Mutations across a strand and two helices of a minibinder against a dienelactone hydrolase domain

The target was a dienelactone hydrolase domain-containing protein from Agaricomycotina, a member of the α/β-hydrolase superfamily. The binder was a minibinder of 63 residues.

Target sequence: MPDFLHGKPWPEDNFPPKTDQDKQKLQEFFGTTANVGDRLAELKSVASSLKSEGYTHISLYGFCWGGKVATVAAGEKDLFKSVAIVHPAMLDVKDVDGIDVPFGFYPSKDEPSDTVKEFQEALSKKAFADKNDYKHYEKMHHGWAAARADLKDPENKKAFEDVYGRLATFFGPNNQ

Starting binder sequence: VVLFYGPAGADAAARLADLLRRLIEGVLADPADDSPEARENAREMERIILDAVRREIERLRRQ

Computed backbone of the complex, before any changes:
Amino acid sequence: MPDFLHGKPWPEDNFPPKTDQDKQKLQEFFGTTANVGDRLAELKSVASSLKSEGYTHISLYGFCWGGKVATVAAGEKDLFKSVAIVHPAMLDVKDVDGIDVPFGFYPSKDEPSDTVKEFQEALSKKAFADKNDYKHYEKMHHGWAAARADLKDPENKKAFEDVYGRLATFFGPNNQ
Amino acid sequence: VVLFYGPAGADAAARLADLLRRLIEGVLADPADDSPEARENAREMERIILDAVRREIERLRRQ
């Protein structure tokens, strides 16, 4: 059930997952590498429907596995105004070749360091690089900015505040 | 994945208000559990996101 495309929450009565089967369903909810094409097709369908309704200024935020889908989606012509990803899964420098809009990039310590550096270097060469934003949260674990963030930990709370401040500042001017 | 958008013809502030709603929905789509601690954590996340977006809306309106 890919409700993440509509921004709707996972049903409260089925969270947290208590069995291996429920954990598998949660993984499928966020998608995997094997499902990136399907999630991209769903995303394009939703975005096209929004455009037909007159919503022409669409931006996209993805985290974890959704970060991979969002990264690939950033290459779709005329579909999105800007895209940002936070602690992405399956980071691949080759995906930057397709990125065609302002891009916010907020990796954690758990993405491969060399891949992070190469990804950002490639982004910095884009014609729109002055509209991009980047911060490597080198002390933060994967998931630090999502539902599993630990706001009792002062470092996680500070980083959570920082990245959502950056996201707001990035998207404000880049959704025109 | 979170999409955000505003009504047709909406200015930057209106689009950021939609961003607020979508970020809250997206971040809370996969809650850790339903304990009192997890609910308090979720409320704090919501407050932080609200504050961040509200500050940016105020900044844009001063330009």
């Amino acid at each position: 059930m890919p409700d993440f495309l509509h921004g709707k929450p996972w049903p409260e009565d089925n969270f947290p997952p208590k069995t291996d089967q429920d954990k598998q369903k949660l993984q499928e909810f966020f998608g995997t590498t094997a499902n990136v094409g399907d999630r991209l097709a769903e995303l394009k369908s939703v975005a096209s429907s929004l455009k037909s309704e007159g919503y022409t200024h669409i931006s996209l935020y993805g985290f974890c596995w959704g970060g991979k889908v969002a990264t690939v989606a950033a290459g779709e012509k005329d579909l999105f105004k800007s895209v940002a990803i936070v602690h992405p899964a399956m980071l691949d420098v080759k995906d930057v070749d397709g990125i065609d809009v302002p891009f916010g990039f907020y990796p954690s310590k758990d993405e491969p360091s060399d891949t992070v550096k190469e990804f950002q270097e490639a982004l910095s060469k884009k014609a729109f690089a002055d509209k991009n934003d980047y911060k490597h949260y080198e002390k933060m674990h994967h998931g630090w900015a999502a539902a599993r963030a630990d706001l009792k930990d002062p470092e996680n709370k500070k980083a959570f505040e920082d990245v959502y401040g950056r996201l707001a500042t990035f998207f404000g001017p880049n959704n025109q | 994945v979170v999409l955000f958008y505003g009504p047709a013809g909406a200015d930057a502030a209106a689009r950021l208000a939609d961003l607020l709603r979508r970020l809250i929905e997206g971040v809370l789509a996969d809650p850790a559990d339903d304990s009192p601690e997890a609910r308090e954590n979720a409320r704090e996340m919501e407050r932080i996101i609200l504050d961040a977006v509200r500050r940016e809306i105020e900044r844009l309106r001063r330009q």

The binder lay across the target strand T56–F63 and the segments around it. Its N-terminal strand, roughly residues 2–7, paired with this target strand: the backbones of V2 and F4 were hydrogen-bonded to those of Y61 and S59. Binder V1, L3 and Y5 faced a hydrophobic patch that included target L43, V46, L50, L60 and F80. The first binder helix ran past target Y61, Y164 and F171. The second lay along target F160, E161, Y164 and A168, with its N-terminal end near the loop A145–K152 and K157.

Structures and outcomes alike were computed: a structure-prediction model supplied the complexes, and the effect of each sequence change was inferred from its assessment of the interface, not measured. Each variant was built on the best design so far, called the parent, and became the new parent only if it was predicted to bind better.

The first variant combined V27W, A32L and D34M. It was predicted to show weaker binding than the parent. V27, at the end of the first helix, had packed against target A146 and Y164; A32 had only grazed A147, and D34 had no lasting contact. The model could not place the variant reliably, so its new contacts are unknown. Tryptophan may have been too bulky for the space beside A146 and Y164, but the three mutations were not separated.

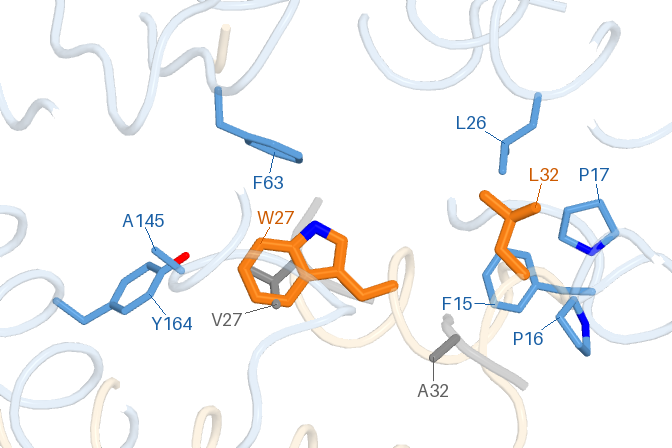
V27W and A32L near target F15, P16, P17, L26, F63, A145 and Y164, with the variant laid onto the earlier pose, the old side chains in gray, the new ones in orange and the target's residues in blue. Throughout, dashed lines are the polar contacts of just the one model drawn; the text follows the consensus of the predictions, so the two can differ.

The next variant carried N41Q alone, on the second helix. It seemed that this mutation, placed in the parent, was inconsequential for predicted binding. The N41 side chain had hydrogen-bonded to the backbone of target A149 and L151 while packing against L151. Q41 kept all of this and added contact with D150. Both side chains end in the same amide, which probably explains why the longer one was tolerated.

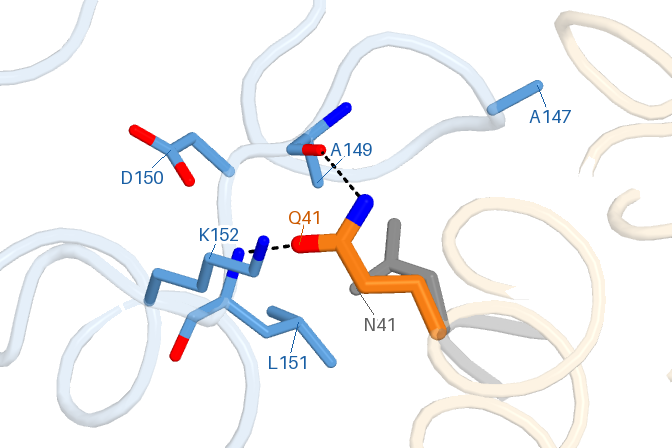
N41Q near target A147, A149, D150, L151 and K152.

G6Y changed the binder's strand. My read on the prediction: probably no real difference in affinity. G6 had only brushed target Y55 and H57, whereas Y6 formed backbone hydrogen bonds with T56 and H57 and packed against H57 and N175. Binder P7 also gained contact with Y55, but L3 lost V46 and F80, and R15 exchanged H57 for Q176. The new strand pairing may have been offset by the loosened hydrophobic contacts of L3.

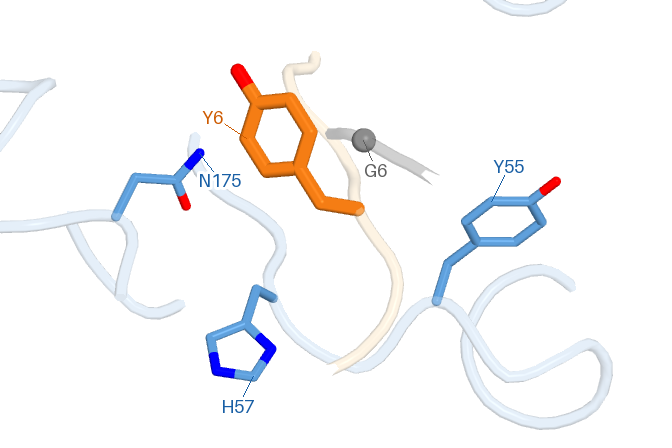
G6Y near target Y55, H57 and N175.

Another variant joined F4H, D30N and N41Q. In the prediction, the binder bearing them performed like the parent. F4 had paired with S59 through its backbone and packed against S59, F171 and N175; H4 lost that pairing and rested against L50 and Y55 instead. N30 gave up D30's contact with F15, while Q41 preserved the hydrogen bonds of N41. The whole pose shifted, and L23 gained a backbone hydrogen bond to Y61 as L16 and L60 left G172. Gains and losses may have cancelled, though no single mutation can be credited.

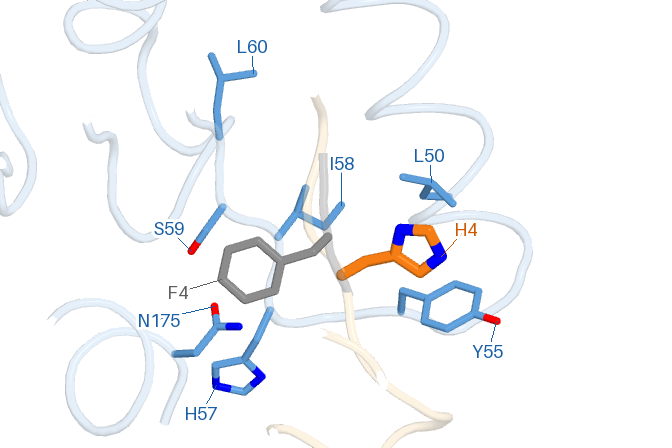
F4H near target L50, Y55, H57, I58, S59, L60 and N175.

L3K, E40D and E44R were then introduced together. This variant was predicted to show far weaker binding than the parent. L3 had been packed against target L43, V46, L60 and F80, while E40 and E44 had formed salt bridges with K152 and K157. No reliable placement was obtained for the variant. The two new positive charges, one replacing a hydrophobic contact and the other a partner of a lysine, were plausible causes, but their shares cannot be told apart.

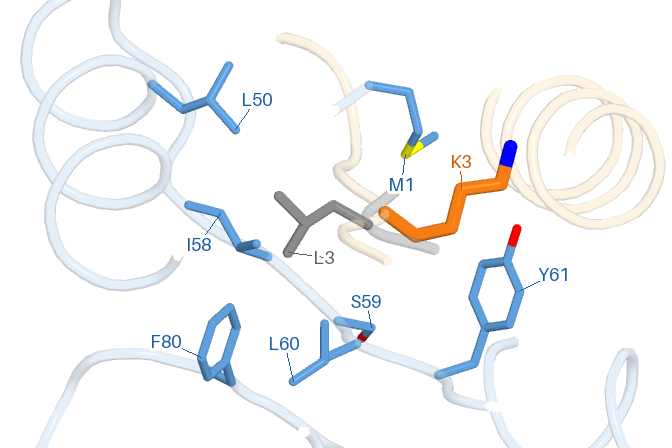
L3K near target M1, L50, I58, S59, L60, Y61 and F80.

A12L, L16I and E56V altered both helices. It seemed that the trio, placed in the parent, was unfavorable to predicted binding. A12 had skimmed G172 and Q176, and L16 had packed against G172. E56 had lain against A168 and T169, with a hydrogen bond to T169. The variant's pose was again unreliable. Valine cannot replace glutamate's side-chain hydrogen bond, which may have contributed, but the other two mutations remain confounded with it.

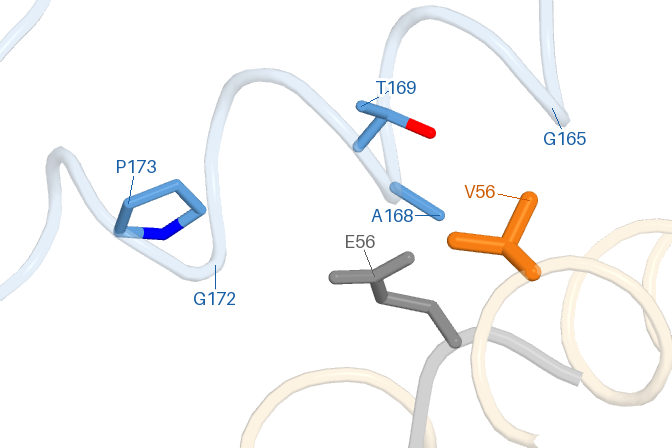
E56V near target G165, A168, T169, G172 and P173.

The variant with F4H, V27A and A32P returned to the strand and the end of the first helix. My read on the prediction: probably a gain in affinity. H4 had no lasting target contact in this model, but A27 formed a backbone hydrogen bond with A147 while still packing against Y164, and P32 packed against A147. R22 gained a backbone hydrogen bond to Y61, L23 reached L167, and M45 reached A146. R15 lost H57 and N175, and L16 lost G172. The smaller alanine may have let the helix end approach A147, though the three mutations were not isolated. All three were carried forward in the new parent.

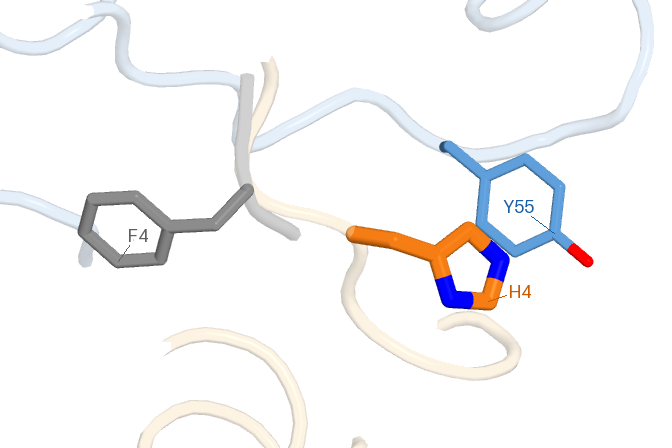
F4H near target Y55, with the old binder laid onto the new pose.

L3S was tested alone in this parent. In the prediction, the binder bearing it underperformed the parent. L3 now only skimmed I58 and S59, and S3 had no steady contact at all; A27 also lost its packing against Y164. Serine is smaller and more polar than leucine, so it probably suited this largely hydrophobic neighborhood less well.

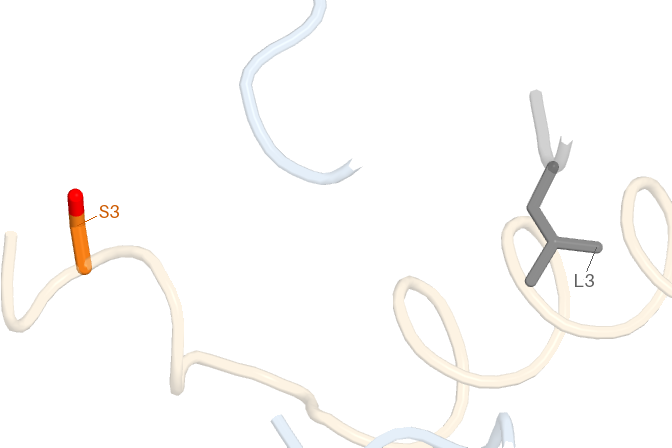
L3S with the old binder laid onto the new pose, where no target residue is close enough to be drawn.

L16I, on the first helix, exchanged one hydrophobic residue for another. The variant was predicted to show weaker binding than the parent. L16 had only grazed G172, while I16 packed against P173. Elsewhere L3 gained Y61, H4 gained L50, and Y5 gained a backbone hydrogen bond with H57. The listed contacts improved if anything, so they do not explain the predicted loss.

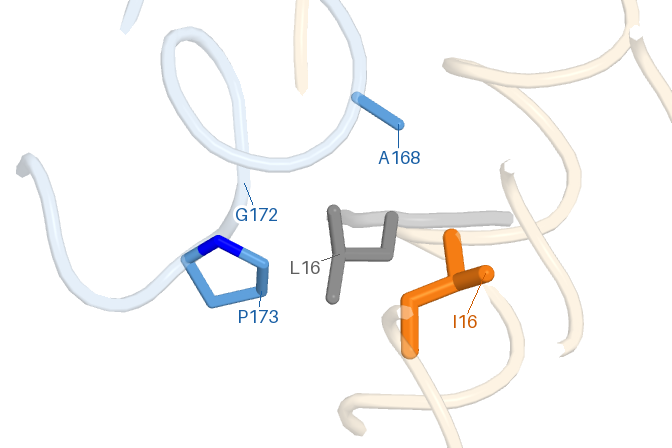
L16I near target A168, G172 and P173.

G6T placed threonine in the middle of the binder's strand. It seemed that this mutation, placed in the parent, was favorable to predicted binding. G6 had little more than a glancing contact with Y55; T6 formed backbone hydrogen bonds with both T56 and H57. H4 also gained contact with N175, while M45 lost A146. Threonine generally suits an extended strand better than flexible glycine, which may have steadied the pairing. T6 joined H4, A27 and P32 in the new parent.

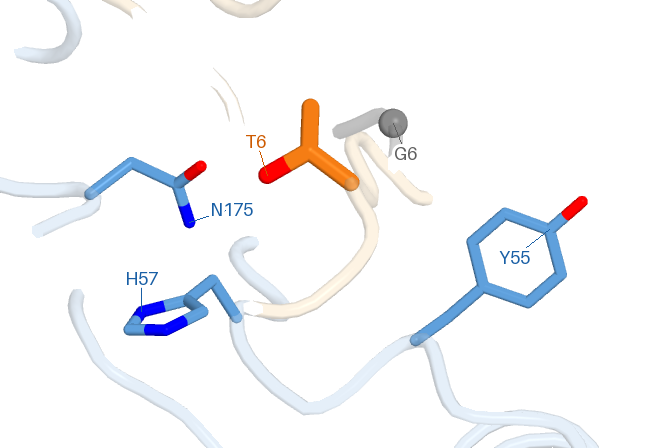
G6T near target Y55, H57 and N175, with the old binder laid onto the new pose.

A52V enlarged a small residue on the second helix. My read on the prediction: probably a loss in affinity. A52 had packed against Y164, and V52 touched both Y164 and E161. I48 gained L151, but M45 lost A149. The added bulk may have crowded the helix against the target, despite the extra contact.

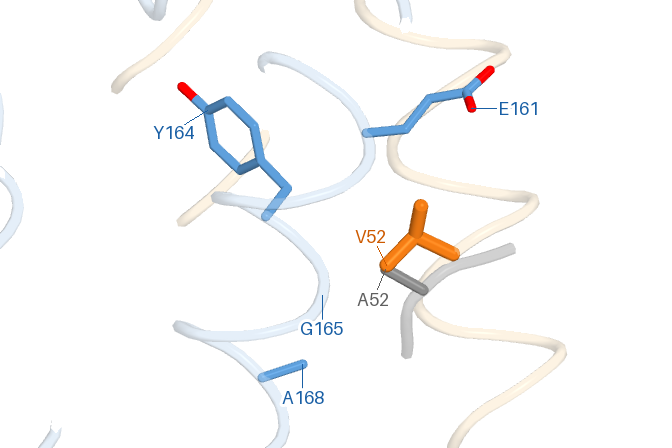
A52V near target E161, Y164, G165 and A168.

H4T, A8S and R15N were combined next. In the prediction, the binder bearing them underperformed the parent. H4 had held S59 through its backbone and also packed against S59 and N175, with a hydrogen bond to N175; T4 kept only the backbone pairing. S8 retained its backbone bond with G54 and gained T56, whereas N15 lost R15's contact with Q176. L3 exchanged L60 for V46, I48 gained L151, G26 lost its backbone bond to Y61, and M45 lost A149. The smaller T4 probably could not replace histidine's contacts, but the effect belongs to the trio.

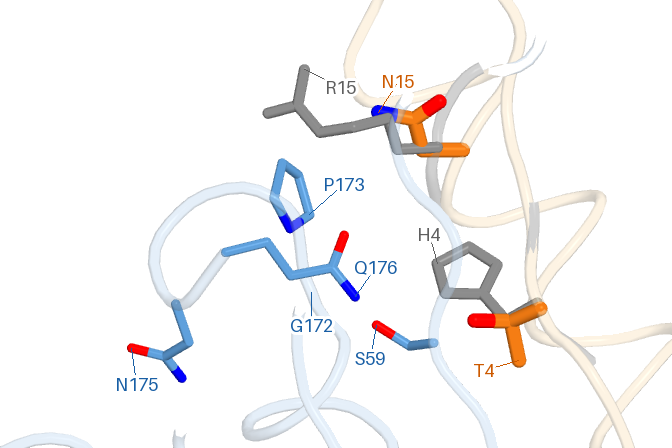
H4T and R15N near target S59, G172, P173, N175 and Q176.

V53A trimmed a side chain on the second helix. The variant was predicted to show far weaker binding than the parent. V53 had merely grazed A168, and A53 had no steady contact. G26 lost its backbone hydrogen bond to Y61, P32 lost R148, and M45 lost A149. These changes point the same way as the prediction, but do not clearly account for so large a drop.

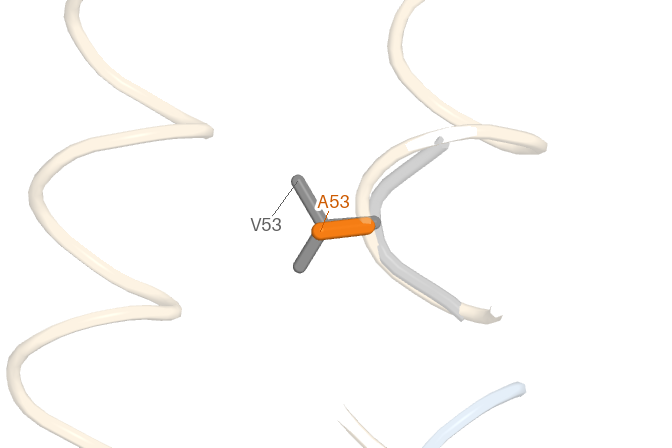
V53A with the old binder laid onto the new pose, where no target residue is close enough to be drawn.

Y5E, R15S and R22W were introduced together. It seemed that they were strongly unfavorable to predicted binding in the parent. Y5 had packed against L50, Y55 and I58, but E5 kept only Y55. S15 did no more than skim P173, and W22 packed against S59, L60, Y61 and F171 while losing R22's backbone hydrogen bond to Y61. L3 gained V46, L16 gained P173, and D30 formed a salt bridge with R148. However, H4 lost N175, T6 lost its bond with T56, and G26 lost Y61. A negative charge probably suited the hydrophobic surroundings of Y5 poorly, though it was not tested alone.

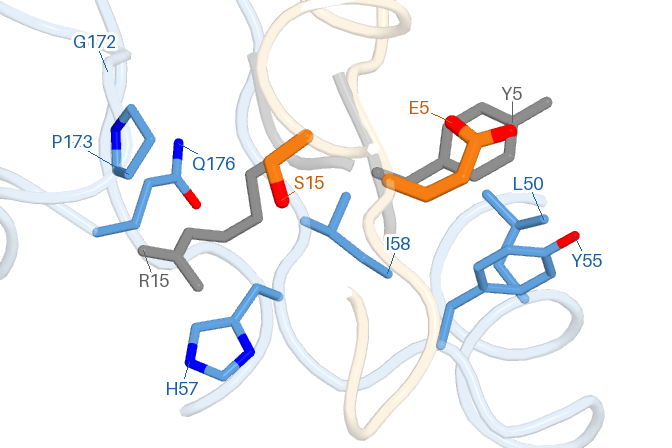
Y5E and R15S near target L50, Y55, H57, I58, G172, P173 and Q176.

H4Y, L23W and A29L all added bulk. My read on the prediction: probably a large loss in affinity. Y4 kept the backbone pairing with S59 and the packing against S59 and N175, but lost histidine's hydrogen bond to N175. W23 still packed against Y61, Y164 and L167, yet lost L23's backbone bond to Y61. L29 grazed A146 where A29 had grazed A147. V1 lost V69, T6 lost T56, and R15 lost Q176. The larger side chains may have disturbed the backbone pairing, but their effects were not separated.

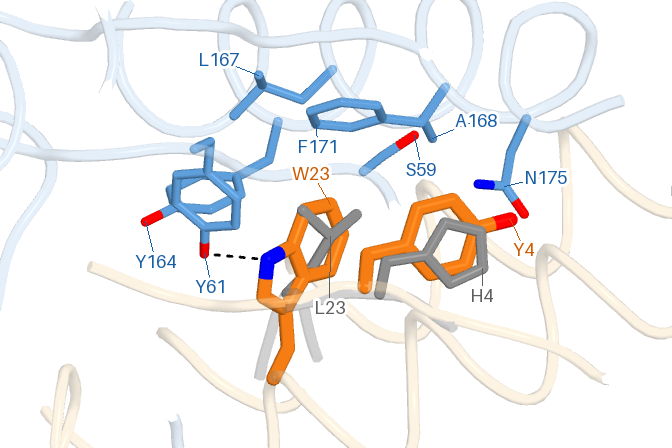
L23W and H4Y near target S59, Y61, Y164, L167, A168, F171 and N175.

T6V, P7H and R22I changed the strand and first helix. In the prediction, the binder bearing them underperformed the parent. V6 packed against H57 and kept its backbone bond there, but lost the one with T56. H7 held Y55 and added G54; I22 kept the backbone bond to Y61 and added packing. A8 gained T56, and L16 and L60 gained P173, while H4 lost N175 and G26 lost Y61. The added packing may not have repaid the lost hydrogen bonds, though the responsible mutation is unknown.

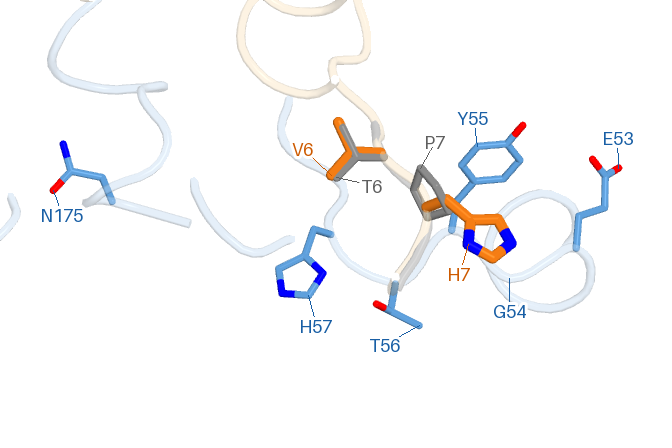
T6V and P7H near target E53, G54, Y55, T56, H57 and N175.

A52T revisited the small position on the second helix. The variant was predicted to show weaker binding than the parent. T52 only skimmed E161, Y164 and G165, without A52's packing against Y164. I48 gained L151, V53 gained A168, and E56 gained G165; R15 lost Q176, G26 lost its backbone bond to Y61, and P32 lost R148. As with valine, the larger side chain may have fitted poorly here.

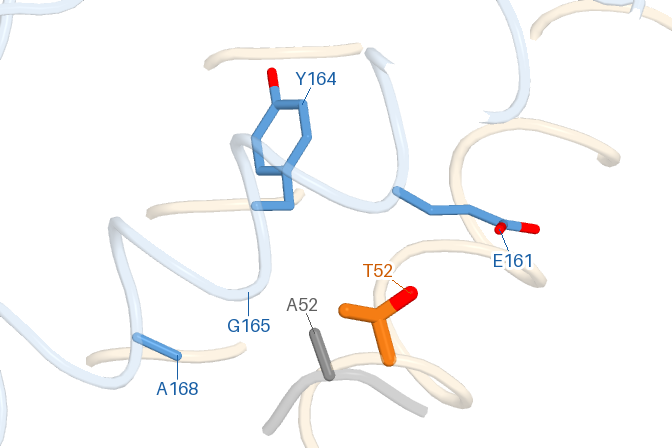
A52T near target E161, Y164, G165 and A168.

M45A shortened a side chain on the second helix. It seemed that this mutation, placed in the parent, was favorable to predicted binding. M45 had packed against A147, A149 and F160; A45 kept only F160, while I48 gained L151. The smaller residue may have relieved crowding, although the contact list alone would not have foretold a gain. A45 was carried forward in the new parent.

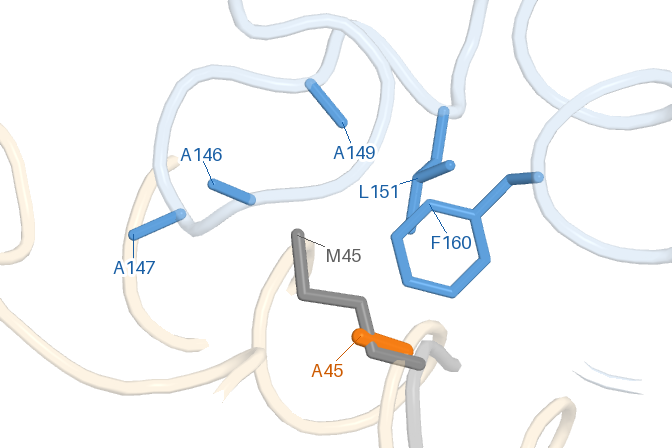
M45A near target A146, A147, A149, L151 and F160.

E44V removed a charge from the second helix. My read on the prediction: probably no real difference in affinity. E44 had packed against L151 and formed a salt bridge with K157. V44 kept the packing but not the salt bridge, and I48 lost L151. The retained hydrophobic contact may have compensated for the missing charge pair. The parent was left unchanged.

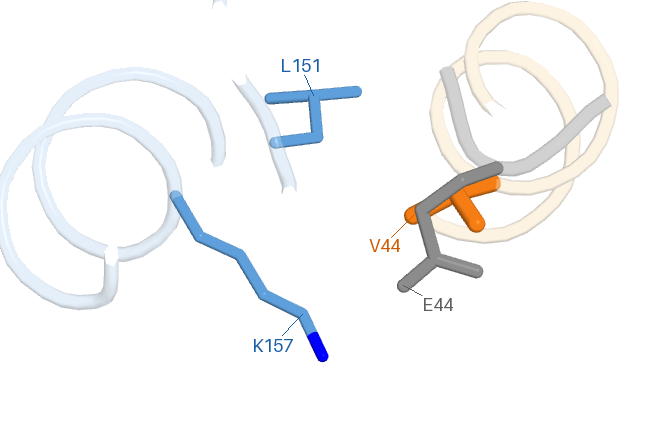
E44V near target L151 and K157.

The overall best design was therefore the M45A variant, carrying F4H, G6T, V27A, A32P and M45A. It was predicted to bind far better than the starting design, with a confidently modelled interface.

Final binder sequence: VVLHYTPAGADAAARLADLLRRLIEGALADPPDDSPEARENAREAERIILDAVRREIERLRRQ

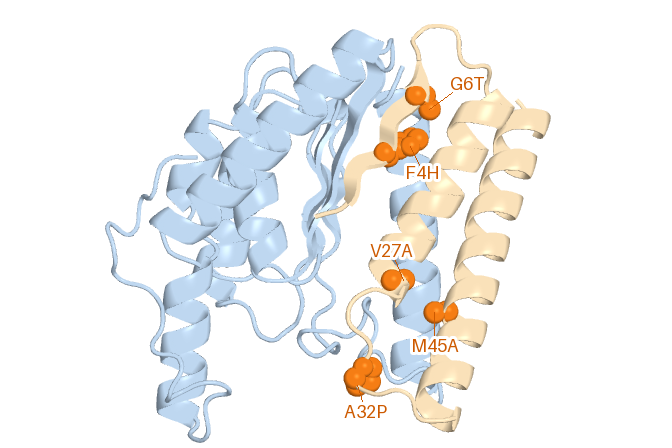
The whole final complex, with the target in pale blue, the binder in pale orange and the side chains that differ from the start shown as orange spheres.

Taken together, the predictions favored a binder whose strand pairs with target T56–Y61 and whose two helices rest against the surrounding, largely hydrophobic surface. Binder positions 2, 4 and 6 carried the strand pairing. Threonine was the best-supported choice at 6, while histidine at 4 appeared in the best design without ever being isolated. Position 3 called for a hydrophobic side chain: serine alone was predicted to be harmful, and lysine belonged to a group with a poor prediction. Y5 filled a hydrophobic site where glutamate, also in a group, was predicted to fare badly.

On the first helix, L16 was preferred to isoleucine for reasons the contacts did not show. L23 combined packing against Y61, Y164 and L167 with a backbone bond to Y61. A small residue at 27 accompanied a predicted gain and tryptophan a predicted loss, each in company. On the second helix, alanine was favored at 45 and 52, and V53 was worth keeping despite its faint contact. Position 41 accepted either asparagine or glutamine, both of which bonded to the loop backbone at A149 and L151. Position 44 tolerated glutamate or valine; arginine there, near K157, belonged to a group with a very poor prediction. E56 offered T169 a hydrogen bond, but its value was not isolated.

The predictions thus advised against placing charge in the hydrophobic patch, adding bulk at position 52, or counting contacts as a substitute for fit. Several variants gained contacts and were still predicted to bind less well.